Reshaping a minibinder for chicken Thy-1

The target is the Thy-1 membrane glycoprotein from Gallus gallus.

Target sequence: QMIRDLSACLLGQSLRVDCRYENKTSNPLTYEFSLTRQQKHIIQSTISVSENVYRNRANVTMHKNLVCLYLHSFTTSDEGVYMCELKATNDYTGNQIKNITVIKDKLEKC

Starting binder: SEEIRQDIRWLRRKLRLIAESLRFIAEEIRKTLRESGGSPEGRRELRNLRRAYREFMRKYRAAYREYMEKVREAA

Computed backbone of the complex, before any changes:
Amino acid sequence: QMIRDLSACLLGQSLRVDCRYENKTSNPLTYEFSLTRQQKHIIQSTISVSENVYRNRANVTMHKNLVCLYLHSFTTSDEGVYMCELKATNDYTGNQIKNITVIKDKLEKC
Amino acid sequence: SEEIRQDIRWLRRKLRLIAESLRFIAEEIRKTLRESGGSPEGRRELRNLRRAYREFMRKYRAAYREYMEKVREAA
């Protein structure tokens, strides 16, 4: 897997983070979205348990070559460095990780 | 069996999370209609919100079918 782009936009009051990647391998894909401010916080992951503060307002959709995080009720308290990590099952050589800095006033509408 | 019960618990949690996203998006749709439904920007936002709603609805339906299948398997 290769992450080609990580971008963010506002959809109403929700933050949407688009993690675009190459290759739809036959192996199942795992993902992890996290937010780092002073420390890492798991938002939504197929591997790790998300934090309570995100539990019911975060969800992910998967599409061809795209994994989208939706974080509802986005506020300035949610600003920080967002990270997308992807890996195919049994492909341990080269975690595919990208991040972006998200600031509410700089976000464009989707 | 224990595996099937675990699958059922996981699917119930998944359904709940999807329902929360549907709730948030539906509220945004209502708000957008109230505040800017007549503007070109509002109509574009509505199209994007409705697209997201449909995506989560498809995800909900798929998870619900899987849930019902596992429930029948446990019976």

Every structure here was computed, and every verdict on binding comes from a prediction, not a measurement.

Round 1 made the substitution F56→Y in the starting binder, which served as the first reference, the design to beat. F56, on the second helix, lay against the target's N59, T61 and Y70. The substitution was predicted to hurt binding, and the variant could not be placed reliably on the target. Tyrosine adds only a hydroxyl, so this patch of strands may have lacked the room or a hydrogen-bond partner for it.

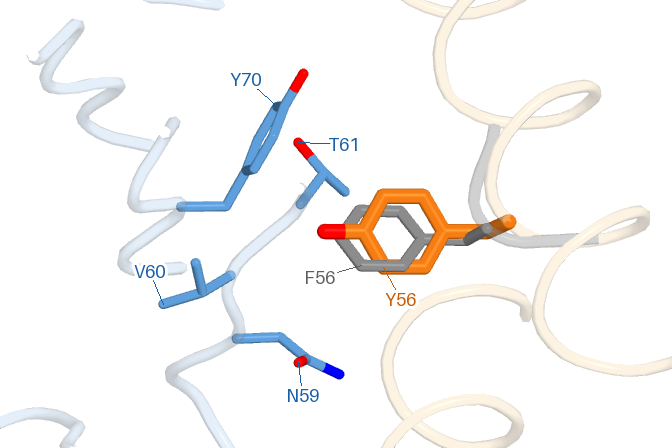
F56→Y overlaid on the reference pose near target N59, T61 and Y70, with the old side chain gray, the new one orange and target residues blue. The close-ups each come from a single predicted structure, whose polar contacts are dashed; only those that persist from model to model count as bonds in the text.

Round 2 tried F24→Q/E55→S. F24, on the first helix, rested on the target's R57 and H72, while E55, on the second, met its H63. The pair came out behind the reference in the prediction, with no dependable bound structure. An aromatic ring offers a flat face to arginine and histidine, and losing it may have been costly, though the shorter serine could also have contributed.

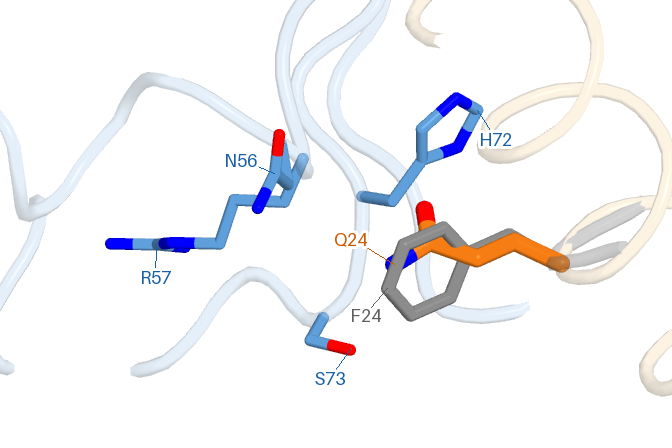
F24→Q overlaid on the reference pose near target R57 and H72.

Round 3 tested N48→G on the second helix, where the asparagine hydrogen-bonded to the backbone of the target's C110. The model marked this variant as probably tighter, and it became the reference. G48 gave up that bond and only grazed the target's L11, so the contacts do not explain the gain. Perhaps removing the side chain let the helix settle more comfortably.

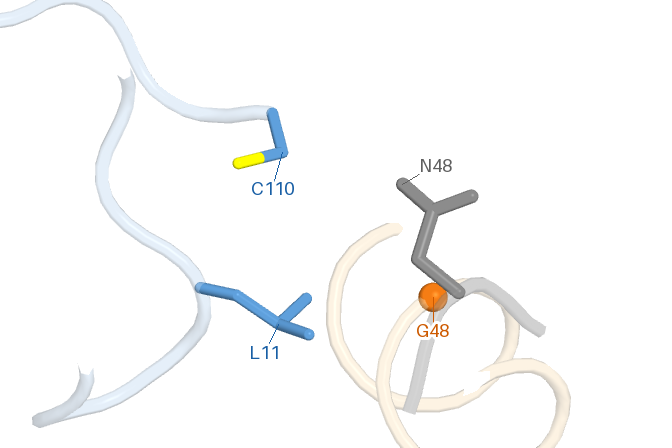
N48→G with target L11 and C110.

Round 4 combined L17→K/I18→T/S21→M on the first helix. L17 leaned on the target's R55 and made a backbone hydrogen bond to N59, which I18 just brushed. S21 hydrogen-bonded to the target's N59 and H72 and sat snugly against the latter. With these in place, the modelled target was engaged far worse than by the reference, and the pose was uncertain. Methionine cannot replace serine's hydrogen bonds, and lysine would bring a positive charge near the target's R55; either could have mattered.

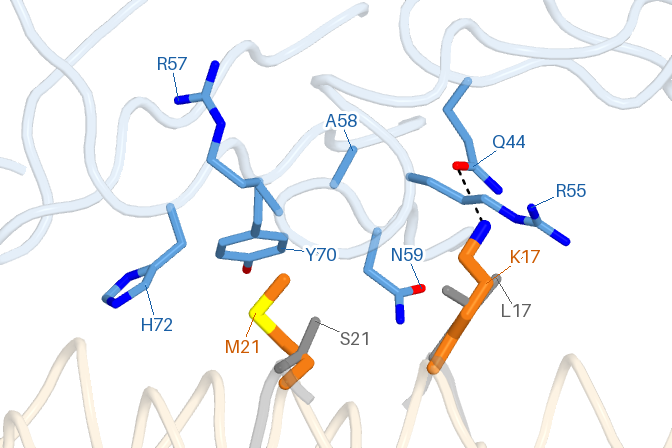
S21→M and L17→K with target R55, N59 and H72.

Round 5 made L17→I alone, changing the leucine beside the target's R55 and N59. Predicted affinity fell sharply, and no convincing complex emerged. The two side chains are equally large and similarly greasy, which points to shape. Isoleucine branches right next to the backbone, where it may have crowded the close approach to the target's N59.

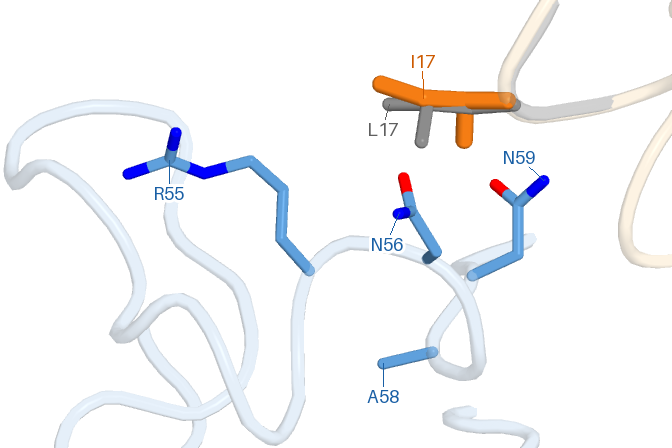
L17→I overlaid on the reference pose near target R55 and N59.

Round 6 paired I18→T/E28→L. I18 had only its faint contact with the target's N59, and E28 lay against the target's loop at G12 and Q13. Following these substitutions, the computed complex showed badly impaired binding and no settled arrangement. Leucine offers nothing to a loop's exposed polar backbone, a possible cause, but the round did not separate the two changes.

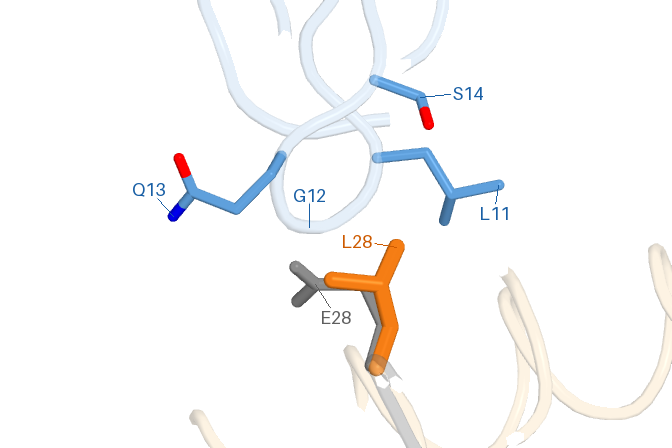
E28→L overlaid on the reference pose near target G12 and Q13.

Round 7 brought R13→T/I18→T/I25→N to the first helix. R13 touched the target's R55 despite their like charges, I18 skimmed its N59, and I25 pressed on its H72. The set was predicted to hurt binding severely, leaving the binder's position unresolved. Any relief from charge repulsion may have been outweighed by losing the hydrophobic cover on the target's H72, and asparagine is also a weak helix former.

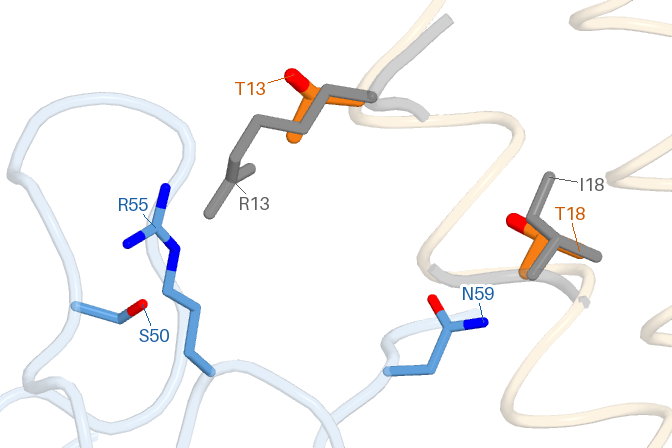
R13→T and I18→T with target R55 and N59.

Round 8 tried L17→E/F24→T, replacing the leucine against the target's R55 and the ring against its R57 and H72. This variant came out far behind the reference in the model and had no trustworthy pose. Glutamate could in principle pair with arginine, but no such benefit was evident. As in round 2, the missing ring was a plausible culprit, again with a second substitution clouding the picture.

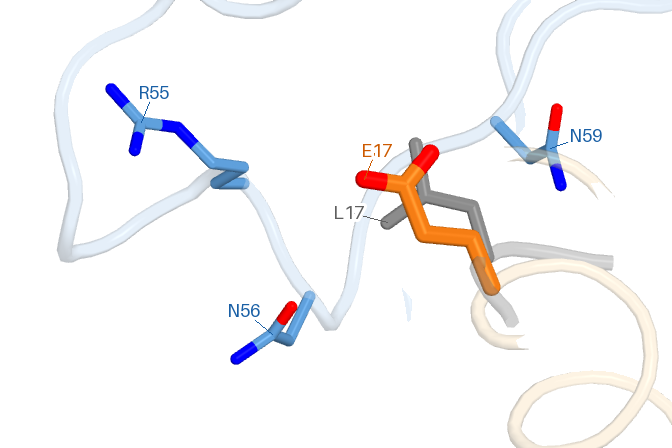
L17→E overlaid on the reference pose near target R55 and N59.

Round 9 tested I18→T/E73→R. I18 was at the fringe of the target's N59, and E73, near the end of the second helix, had no lasting contact with the target. The prediction was for much tighter binding, and this became the reference. T18 now hydrogen-bonded to the target's N59, R73 stayed clear of the interface, and the binder's R13 stopped resting on the target's R55.

Threonine keeps isoleucine's branched shape while adding a hydroxyl that suits an asparagine. That bond was the likeliest source of the gain, although an indirect effect of R73 could not be excluded. It also suggested that the accompanying substitutions were the trouble in rounds 4, 6 and 7.

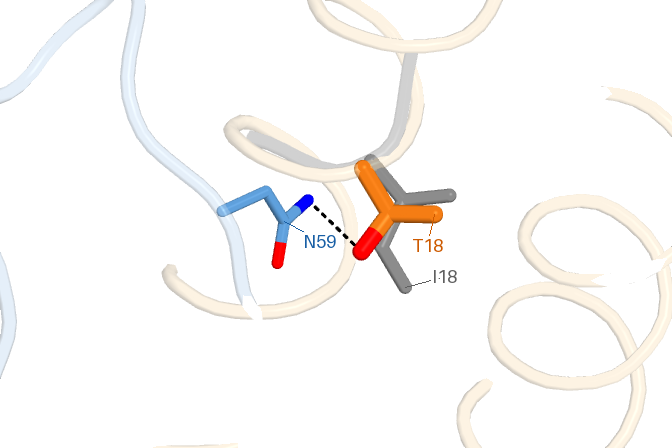
I18→T with target N59.

Round 10 combined K31→N/E45→Y/L49→H. K31, on the first helix, hardly reached the target's Q13. On the second, E45 hydrogen-bonded to the backbone of the target's G12, and L49 nestled against its L11. With the three in place, the target was predicted to be engaged far worse, and the model found no firm placement. Histidine is a polar stand-in for a leucine-to-leucine contact, and tyrosine may have been too bulky beside the loop.

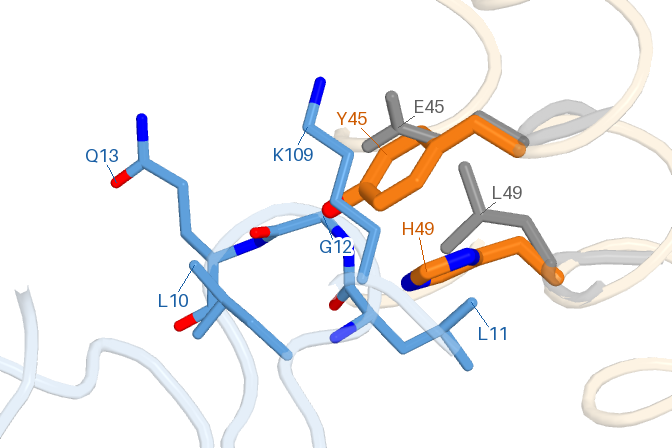
E45→Y and L49→H overlaid on the reference pose near target L11 and G12.

Round 11 made R16→M/T18→V/A52→V. R16 grazed the target's N56, T18 held its hydrogen bond to N59, and A52 sat against the target's Y70. Computed affinity dropped steeply, with no reliable complex to inspect. Valine at 18 resembles threonine but lacks the hydroxyl. Since isoleucine had been tolerated there earlier, crowding of the target's Y70 by the larger V52 may have added to the loss.

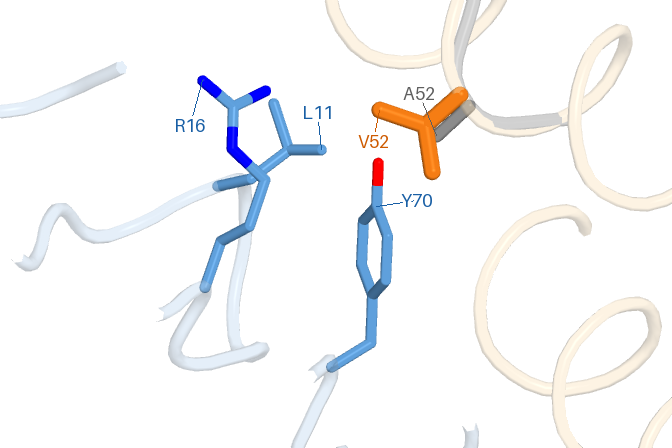
A52→V overlaid on the reference pose near target L11 and Y70.

Round 12 paired S21→K/E55→N. S21 bridged the target's N59 and H72, while E55 touched its H63 and, in this reference, hydrogen-bonded to Y70. The resulting complex showed greatly impaired predicted binding and an ill-defined pose. A long, charged lysine probably fitted poorly into serine's space, though shortening residue 55 may have cost contacts too.

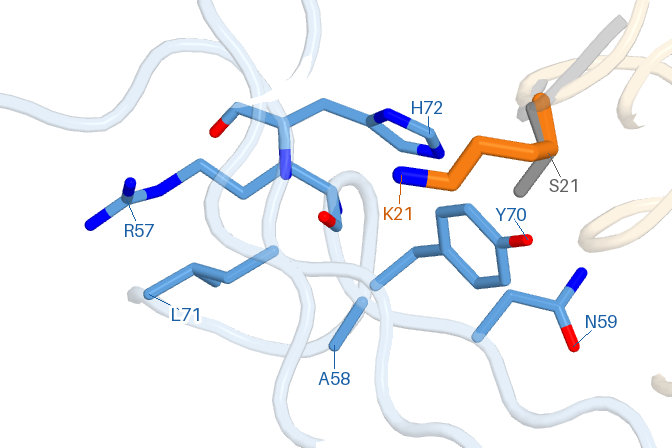
S21→K overlaid on the reference pose near target N59, Y70 and H72.

Round 13 tried E20→Q/S21→N. E20 made a glancing contact with the target's N56, and S21 had its two hydrogen bonds to N59 and H72. The pair was predicted to hurt binding badly, and no clear docking arrangement remained. Asparagine can form hydrogen bonds too, so position 21 may demand small size as well as polarity. The charge lost at position 20 was another possible factor.

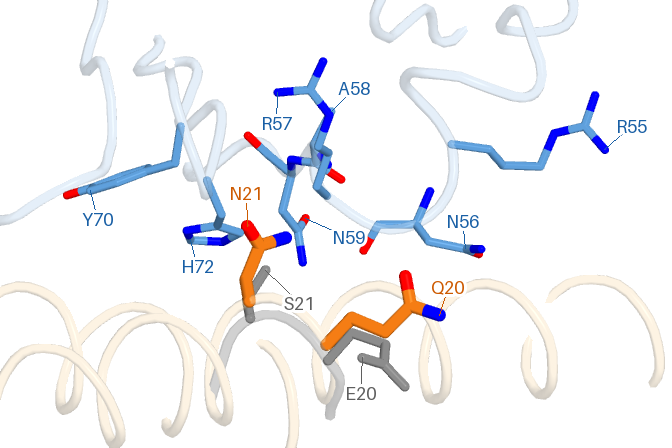
S21→N and E20→Q overlaid on the reference pose near target N56, N59 and H72.

Round 14 tested L17→N/S21→F, changing the leucine on the target's R55 and the serine between its N59 and H72. The variant finished far behind the reference in the prediction, without a credible pose. Phenylalanine is much larger than serine and has no hydroxyl. Every replacement for S21 had been bigger and had fared poorly, consistent with a cramped site, although none was tested alone.

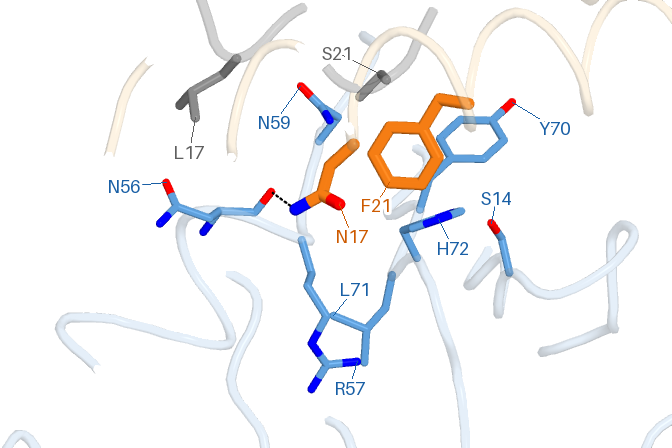
S21→F and L17→N with target N59, Y70 and H72.

Round 15 combined K14→E/L17→Q/E28→D on the first helix. K14 had no persistent target contact, and L17 still met the target's R55 and N59. E28 rested on the target's G12 and Q13, hydrogen-bonding to the backbone of Q13. The model judged the set probably tighter, and it became the reference. E14 remained out of contact, and D28 preserved the loop contacts with a shorter side chain.

Q17 kept the backbone bond to the target's N59 and added hydrogen bonds to its Q44 and the backbone of R55. Glutamine is neutral, unbranched near the backbone and longer than asparagine, and its amide can both donate and accept hydrogen bonds. That could explain how it differed from the other residues tried at 17, but the gain belonged to the three substitutions together.

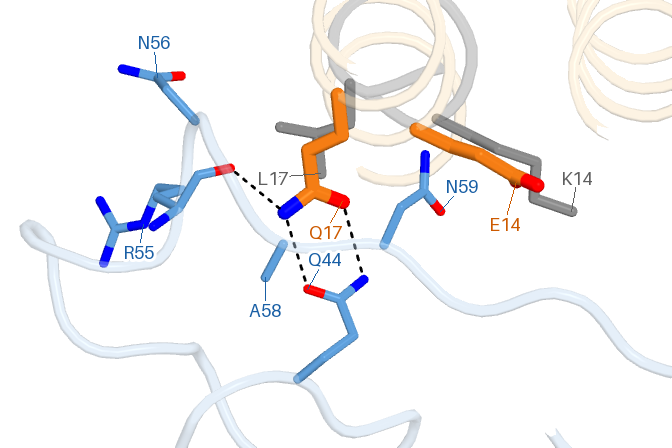
L17→Q and K14→E with target Q44, R55 and N59.

Round 16 made E55→K, reversing the charge of the residue against the target's H63. The target was predicted to be engaged about as well as by the reference, which was kept. K55 lay against the same histidine. Both side chains have a stretch of methylene groups, so the contact probably depended more on that than on charge.

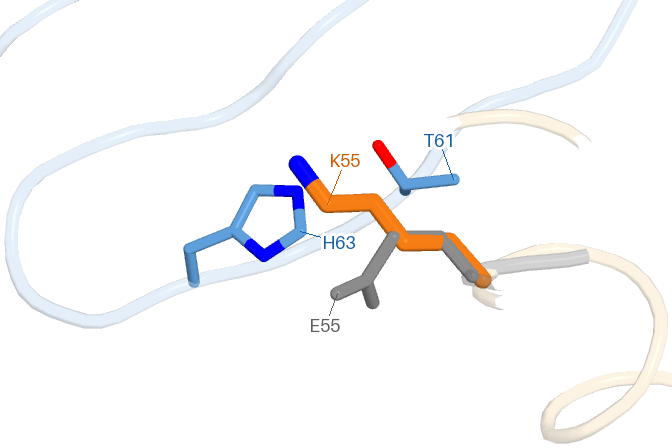
E55→K with target T61 and H63.

Round 17 paired F24→W/D28→L. F24 covered the target's R57 and H72, and D28 held the loop at G12 and Q13. Predicted affinity fell a long way, and the binder could not be positioned with confidence. Leucine at 28 cannot make a side-chain hydrogen bond to the loop, echoing round 6. Tryptophan may also have been too large for the place phenylalanine filled.

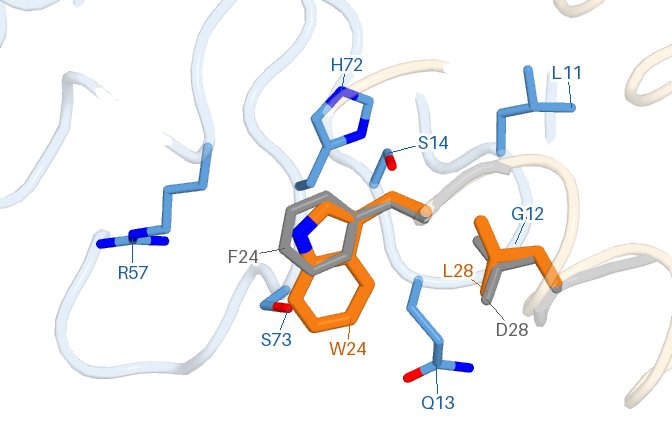
F24→W and D28→L overlaid on the reference pose near target G12, Q13, R57 and H72.

The best design was the one from round 15, carrying K14→E/L17→Q/I18→T/E28→D/N48→G/E73→R. It was predicted to bind far better than the starting binder, with a confidently modelled interface.

Final binder: SEEIRQDIRWLRRELRQTAESLRFIAEDIRKTLRESGGSPEGRRELRGLRRAYREFMRKYRAAYREYMEKVRRAA

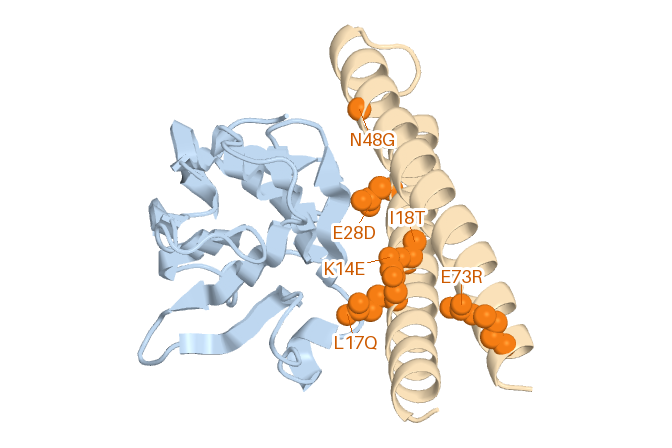
The final complex, with the target pale blue, the binder pale orange and the side chains that differ from the start shown as orange spheres.

For this target, the predictions favor a network of hydrogen bonds around its N59. The binder supplies these from the backbone of Q17 and from T18, S21 and K59, with the Q17 side chain reaching out to the target's Q44 and R55 backbone. That means a neutral amide with enough reach at 17, a hydroxyl at 18 and a small hydroxyl-bearing residue at 21.

Around that network, the favored designs keep closely fitting hydrophobic side chains: F24 on the target's R57 and H72, I25 on H72, L49 on L11, A52 on Y70, and F56 across N59, T61 and Y70. Acidic residues at binder positions 28 and 45 hold the target's G12–Q13 loop. Binder position 48 did better in the model as glycine than as asparagine, and 55 accepted a long side chain of either charge.

The predictions argue most directly against isoleucine at binder position 17 and tyrosine at 56, each tested alone. With less certainty, because other substitutions came along, they also disfavor larger residues at 21 or 52, leucine at 28, polar residues at 25 or 49, and replacing the phenylalanine at 24.